# Designing a minibinder against a DUF2383 domain-containing protein from Bacillota bacterium

Target sequence: MQPKDQRGQNAAERDNTELLKDIYQDAKMGEETLKTLLKTIESGQIKSDLQAQMAGYAAFYGKAQKELAKLHADPEEVGPLTKASSYLGVKMNAMLDRSPSHVAEMTIEGSTMGIVSTTESLNRHPEAGREAKRLANDVLAFEQENIERMKHYL

Starting binder: SRRDRMNLLFIRVAGLAEQAYESDDPGERRRLLAQIRRLIRRMEAMARGTHDPFFRFILRQAISIYRRLA

The two are predicted to dock like this:
């Protein structure tokens, strides 16, 4: 018979680590995607808004990385095919339509995917620690704010 | 992995899209668009087979590219 505390502690450690890895990967992908997109934007208020979003993603994956380091866990890197796919998607869509409304549409779709992914990760990792869950909820609020801000350009 | 397979389909879409964008031959452009449409249908089938939000997201990117080219 396994002690309840040891079984609960193992689930909590796994959930906590996996939630933080998901936050890291999603935020890192968001930052890198916006970095690519910003190369195609010359000026305007939308550029400033996207720069702020990119900085927010960097702050989130930085926080996740620090929490993972405390757990002696490494963040999982975004796979090379996913990076290539994201880069090409942004490049082609920006080449075909550089309007602020199209840029806004693209980023709203990205933020929506981020909300779904983070919400599913929270549901899969119910035993994650309070700080990791707080970070995930902060990401959700950030993504919602991003969507509302981008809607002004549609 | 399933995600890798989906990413490979999208990368093929992007390559064909670049060729279609740069083509001055209407017949070649039509053939390239037809190939993109077939790849998108395969991506749609993969997206229906999973609840992973990544699949719907990358599919929407491919559809956006096709719509802008057509």
């Amino acid at each position: 018979m396994q002690p309840k505390d040891q079984r609960g502690q193992n689930a909590a450690e796994r959930d906590n680590t996996e939630l933080l890895k998901d936050i890291y990967q999603d935020a890192k992908m968001g930052e890198e995607t916006l970095k690519t997109l910003l190369k195609t934007i010359e000026s305007g208020q939308i550029k400033s808004d996207l720069q702020a979003q990119m900085a927010g993603y960097a702050a989130f994956y930085g926080k996740a990385q620090k929490e993972l380091a405390k757990l002696h866990a490494d963040p999982e890197e975004v796979g090379p095919l996913t990076k290539a796919s994201s880069y090409l998607g942004v490049k082609m869509n920006a080449m075909l339509d550089r309007s602020p409304s199209h840029v806004a549409e693209m980023t709203i779709e990205g933020s929506t995917m981020g909300i779904v992914s983070t919400t599913e990760s929270l549901n899969r990792h119910p035993e994650a620690g309070r700080e990791a869950k707080r970070l995930a909820n902060d990401v959700l609020a950030f993504e919602q704010e991003n969507i509302e801000r981008m809607k002004h350009y549609l | 992995s399933r995600r890798d397979r989906m990413n490979l389909l999208f990368i093929r879409v992007a390559g064909l899209a670049e060729q279609a964008y740069e083509s001055d031959d209407p017949g070649e452009r039509r053939r390239l668009l037809a190939q993109i449409r077939r790849l998108i249908r395969r991506m749609e089938a993969m997206a229906r087979g999973t609840h992973d939000p990544f699949f719907r997201f990358i599919l929407r990117q491919a559809i956006s590219i096709y719509r802008r080219l057509a």

All structures and changes in binding described here are computed, not measured.

## R68T

Binder R68, on helix 3, packs against target L96, D97 and H102, forms salt bridges with D97 and E105, and hydrogen-bonds to H102. What happens with threonine in its place?

Result: The variant comes out far behind in the prediction, and the starting binder remains the working design. T68 touches only L96. Short and uncharged, it probably cannot replace arginine's reach to the acidic residues and the histidine.

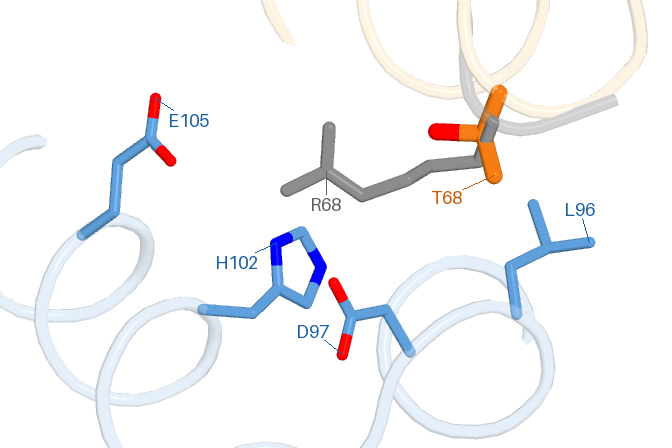
R68T near target L96, D97, H102 and E105, with the old side chain gray, the new one orange and target residues blue. Here and below, any dashes link polar atoms that lie close in one sampled model; some don't hold up in repeat predictions, and the text doesn't count them.

## A14K

On binder helix 1, A14 rests against target L88. How does a lysine fare there?

Result: Predicted affinity is much lower, so alanine stays. K14 still touches L88, but binder I11 loses that contact, while helix 3 makes new ones with target T82, S85 and G89. A long, charged side chain beside a leucine may disturb how the binder sits.

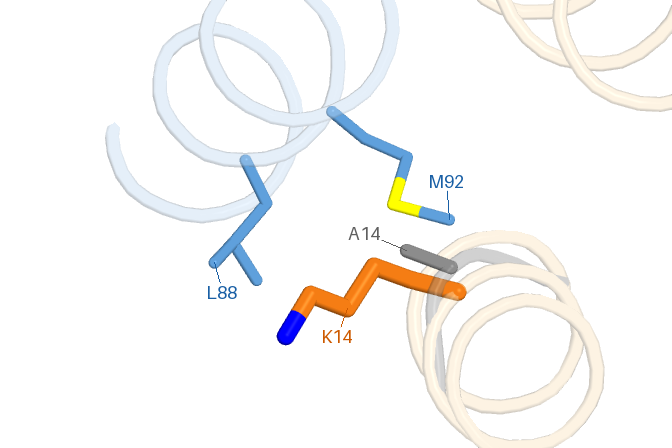
A14K with target L88 and M92.

## D4L and I65A

Binder D4 touches target L81, and binder I65, on helix 3, lies against M92 and L96. What follows from making the first leucine and the second alanine?

Result: This variant is expected to be a much weaker binder and is set aside. L4 keeps L81, while A65 keeps M92 but loses L96. Binder F10 and A17 gain contact with M92. Thinner hydrophobic packing at position 65 is a plausible cause, though the two replacements cannot be separated here.

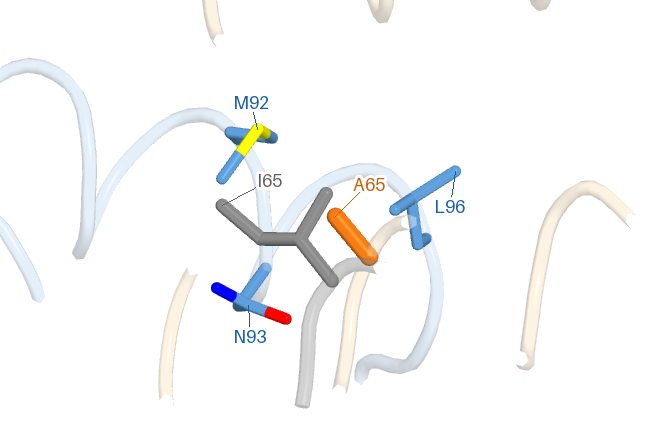
I65A with target M92, N93 and L96.

## D4Y and I11Y

Binder D4 sits by target L81 and binder I11 by L88. Do tyrosines suit both places?

Result: The pair falls far behind in the prediction, and neither is kept. Y4 touches L81, and Y11 spreads across L81, S85 and L88. Binder R56 gains a salt bridge with target E120, but binder N7 and L8 lose packing on S85 and L81, respectively. The rings may crowd their neighbors, although neither can be blamed individually.

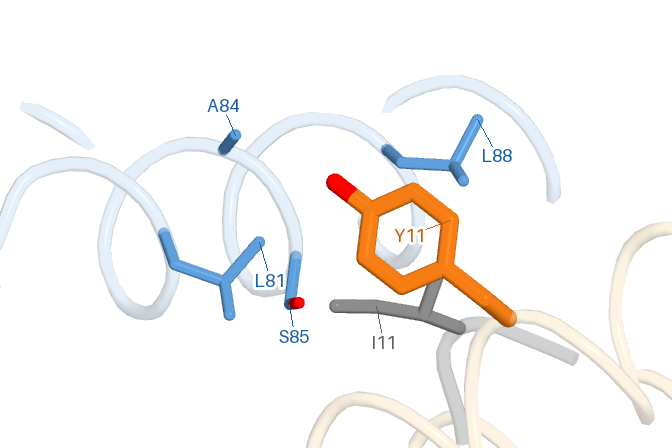
I11Y with target L81, A84, S85 and L88.

## I65V

Binder I65 spans target M92 and L96. What does valine, one carbon smaller, do on its own?

Result: Predicted affinity is lower, and isoleucine stays. V65 holds L96 but loses M92. Both smaller residues tried here give up a hydrophobic partner, which suggests that isoleucine's bulk is needed to cover the patch.

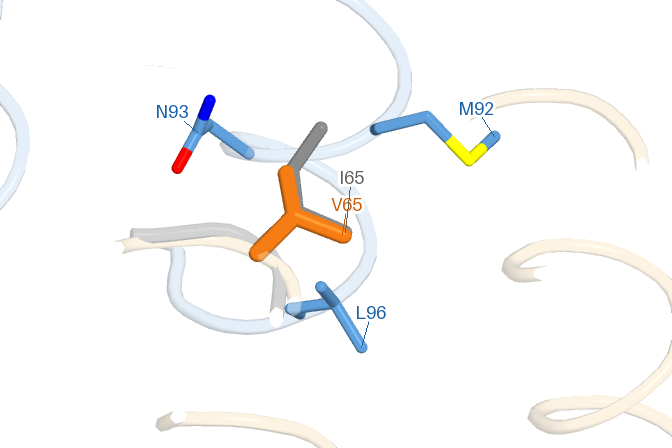
I65V with target M92, N93 and L96.

## A14V

Binder A14 offers target L88 only a methyl group. What about the larger, still nonpolar valine?

Result: The prediction is essentially level, so the working design keeps alanine. V14 touches M92 as well as L88, and binder A17 also reaches M92, without evident benefit. Compared with lysine, this suggests that the site accepts modest nonpolar growth more readily than length and charge.

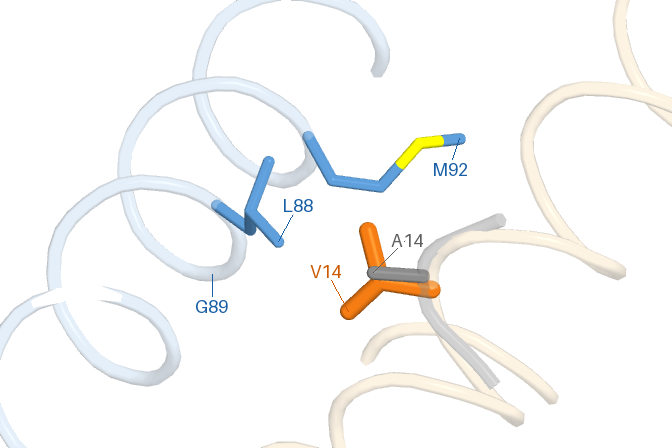
A14V with target L88, G89 and M92.

## E18I

Binder E18, on helix 1, only grazes target M92. How does isoleucine do beside that methionine?

Result: A much weaker binder is expected, and glutamate is retained. I18 hardly reaches M92 either, although binder A17 and Y21 now pack against it. The contacts do not explain the drop.

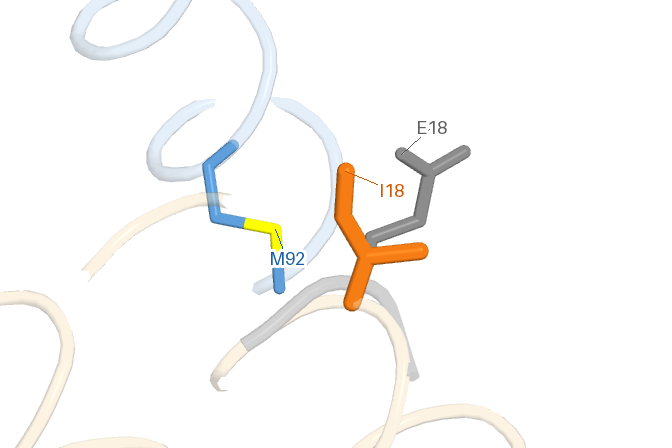
E18I with target M92.

## N7D and F57Y

Binder N7 packs against target L81 and S85 and hydrogen-bonds to T82 and S85. On helix 3, binder F57 covers E109, G110 and M113. What comes of aspartate at 7 together with tyrosine at 57?

Result: The variant comes out ahead in the prediction and becomes the working design. D7 keeps the earlier contacts and adds packing on T82 and a hydrogen bond to its backbone. Y57 covers the same residues as phenylalanine, and nearby binder P53 and F54 gain M113 and T82, respectively. A carboxylate suits hydrogen-bond donors, and a hydroxyl may suit the polar surroundings of E109, but this pairing cannot assign the credit.

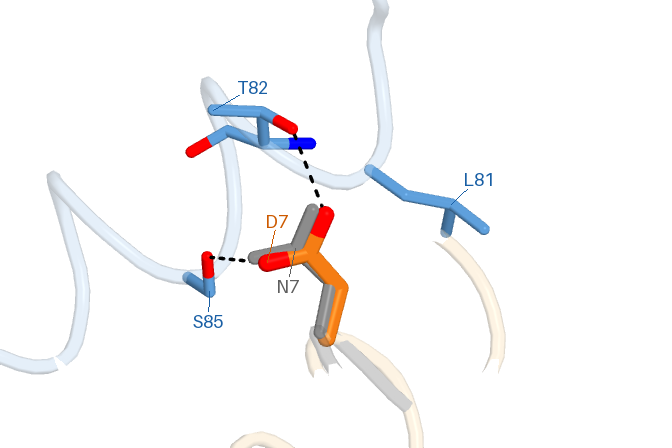
N7D with target L81, T82 and S85.

## L69A

Near the end of helix 3, binder L69 leans on target L96. What is the effect of trimming it to alanine?

Result: Predicted affinity is lower, so leucine remains. A69 still touches L96, but presumably buries less of it. Contacts also shift farther away, with binder F10 losing target L88 and binder F54 losing T82.

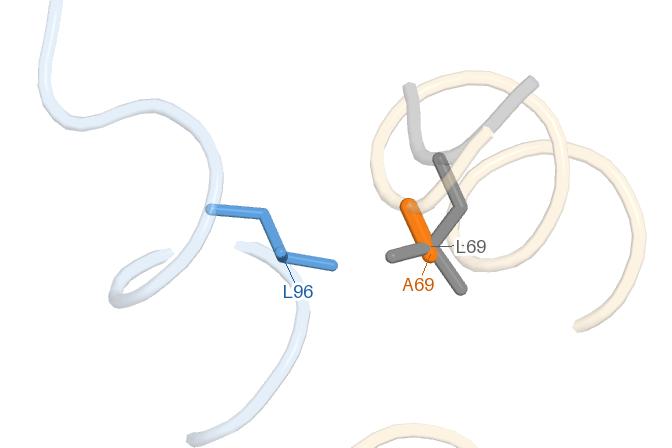
L69A with target L96.

## F10Y and Y57P

Binder F10 lies over target S85, L88 and G89, and binder Y57 over E109, G110 and M113. How do tyrosine at 10 and proline at 57 fare together?

Result: The prediction puts this variant far behind, and it is dropped. Y10 loses L88, P57 retains only M113, and binder P53 loses M113 and S117. Proline removes a broad ring and lacks the backbone NH that a helix relies on. That makes it a likely contributor, though Y10 may share the cost.

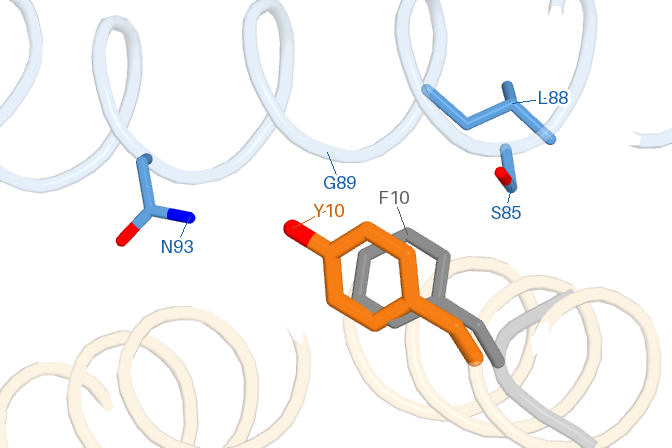
F10Y with target S85, L88, G89 and N93.

## Q61M

Binder Q61, in the middle of helix 3, hydrogen-bonds to target N93 and E109 through its side chain, and to N93 through a backbone bond. What happens when methionine takes over?

Result: The variant is expected to be a stronger binder, and M61 joins the working design. The side-chain hydrogen bonds disappear, the backbone bond to N93 survives, and M61 packs against target M106. Burying a flexible nonpolar chain against another methionine is probably worth more here than polar bonds that compete with water.

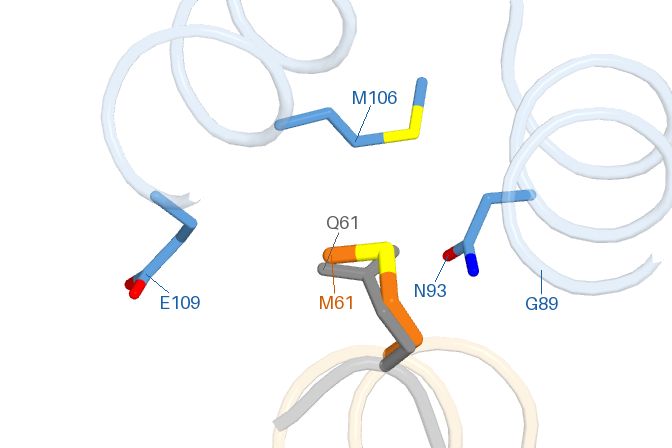
Q61M with target G89, N93, M106 and E109.

## P53M

At the start of helix 3, binder P53 meets target M113, V116 and S117. What does methionine do here?

Result: Predicted affinity barely moves, and proline stays. M53 keeps M113 and V116 but loses S117, while binder F54 and I58 also shed contacts. The longer chain seems to be accommodated without improving the fit.

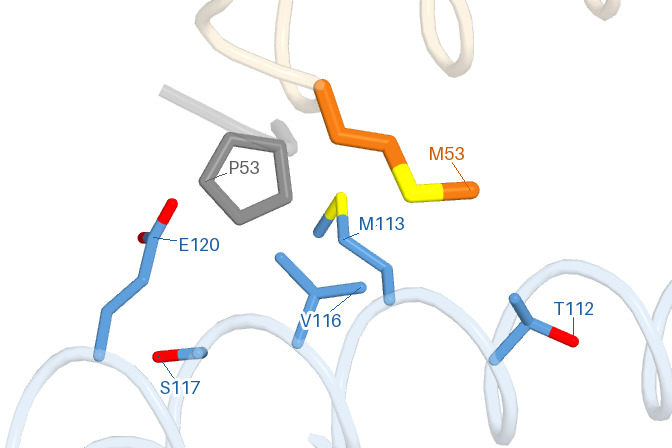
P53M with target T112, M113, V116, S117 and E120.

## F54W

Binder F54, on helix 3, touches target T82 and M113. How does the larger ring of tryptophan compare?

Result: This variant comes out ahead in the prediction and is the new working design. W54 keeps both partners and adds S85 and S86. The indole probably fills space that phenylalanine leaves open between the target helices, where small serines allow a ring to come close.

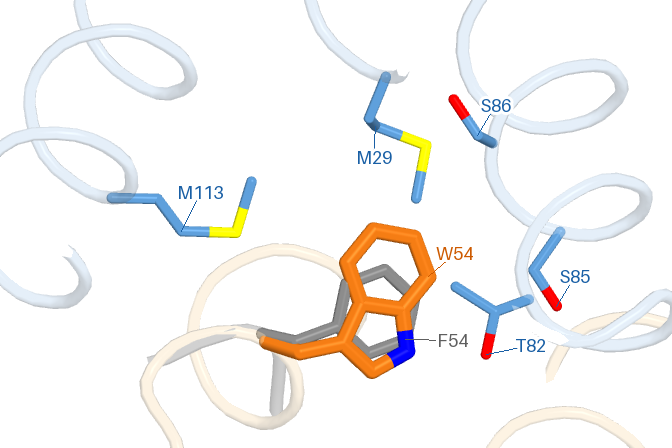
F54W with target M29, T82, S85, S86 and M113.

## H51R

Binder H51, in the loop before helix 3, just brushes target E120. What changes with a positively charged arginine?

Result: The variant is expected to bind about as well as the working design, which keeps histidine. R51 also only skims E120 and forms no salt bridge. Opposite charges seem to offer little when they do not meet closely.

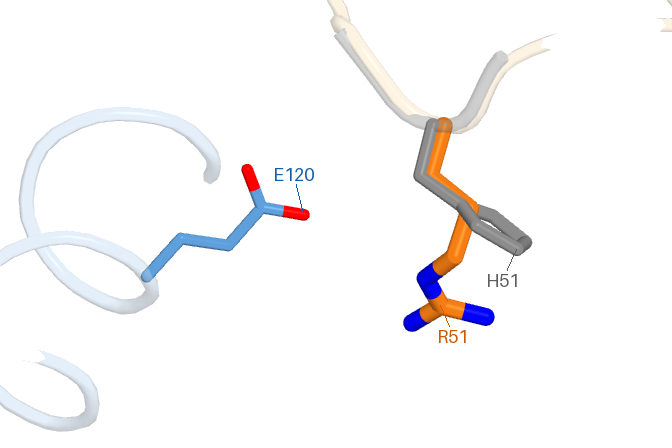
H51R with target E120.

## Y21V and H51V

Binder Y21, at the end of helix 1, packs against target M95 and L96, while binder H51 hardly meets E120. What if both become valine?

Result: The two designs are about even in the prediction, and neither replacement is adopted. V21 keeps M95 but loses L96, and V51 remains marginal to the interface. The ring's contact with L96 may be dispensable, unless the replacements offset each other.

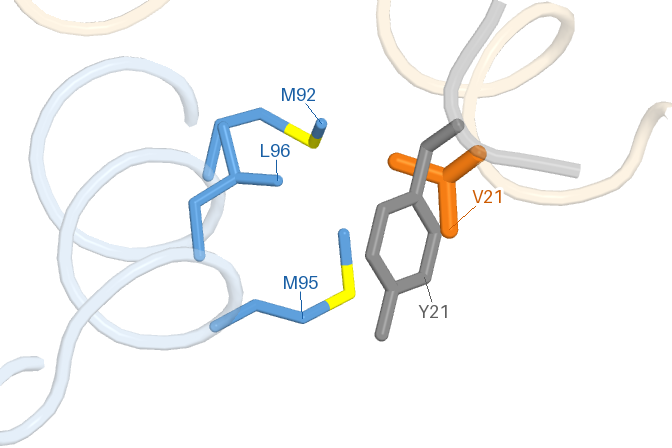
Y21V with target M92, M95 and L96.

## F10Y and Y21F

Binder F10 contacts target S85, L88 and G89, and binder Y21 contacts M95 and L96. What does adding a hydroxyl to the first and removing it from the second do?

Result: A weaker binder is predicted, so the working design stands. F21 keeps both partners, whereas Y10 again loses L88. Binder D7 loses its backbone hydrogen bond with target S85, and binder W54 and I58 lose their packing on that serine. Both variants containing Y10 fall behind, hinting that its hydroxyl fits poorly, but it is never tested alone.

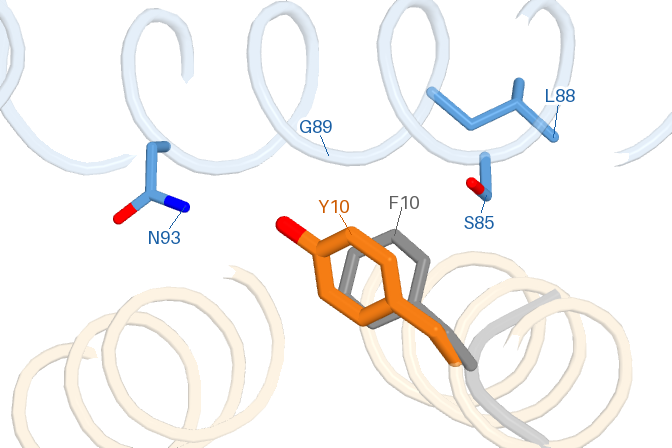
F10Y with target S85, L88, G89 and N93.

## D7N

Binder D7 packs against target L81, T82 and S85 and hydrogen-bonds to the latter two, including the backbone of T82. What happens on returning to asparagine?

Result: Predicted affinity is about the same, and aspartate stays. N7 loses the packing on T82 and the bond to its backbone but keeps the other hydrogen bonds. The charge therefore seems unnecessary. This points toward F57Y as the source of the earlier paired gain, although the binder has changed elsewhere since then.

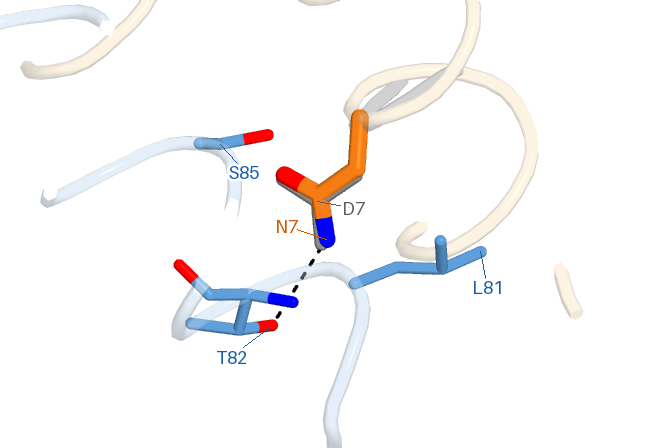
D7N with target L81, T82 and S85.

## What the target wants from a binder

The best design overall carries N7D, F54W, F57Y and Q61M, and its predicted affinity is much higher than that of the starting binder.

Final binder: SRRDRMDLLFIRVAGLAEQAYESDDPGERRRLLAQIRRLIRRMEAMARGTHDPWFRYILRMAISIYRRLA

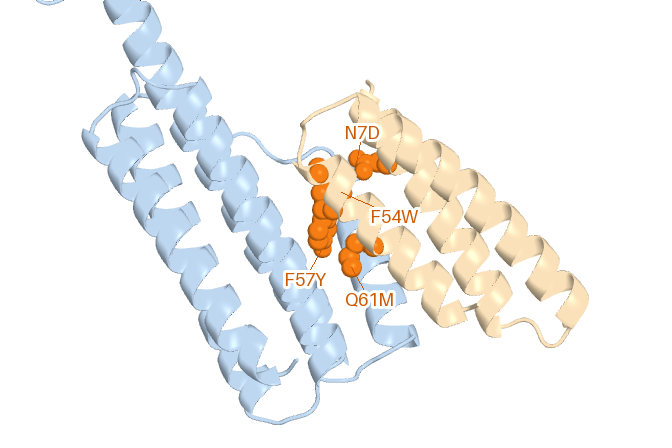
The final complex, with the target pale blue, the binder pale orange and side chains that differ from the start shown as orange spheres.

Along binder helix 3, the predictions favor tryptophan at 54 against target T82, S85, S86 and M113, an aromatic ring at 57 over E109, G110 and M113, and methionine at 61 against M106. They favor isoleucine at 65 and leucine at 69 for the hydrophobic patch around target L96, and arginine at 68 reaching D97 and H102.

On binder helix 1, the predictions favor aspartate or asparagine at 7 to hydrogen-bond with target T82 and S85, and a small nonpolar residue at 14 beside L88. Binder F10 and I11 also appear worth keeping, though the evidence comes only from paired replacements. Binder positions 51 and 53, and perhaps 21, look more tolerant.

The predictions argue against shortening binder residues 65, 68 or 69, against lysine at 14 or isoleucine at 18, and, less directly, against proline at 57 or tyrosine at 4, 10 or 11. Extra contacts alone do not ensure a predicted gain. The favored side chains appear to fill available space while leaving their neighbors' packing intact.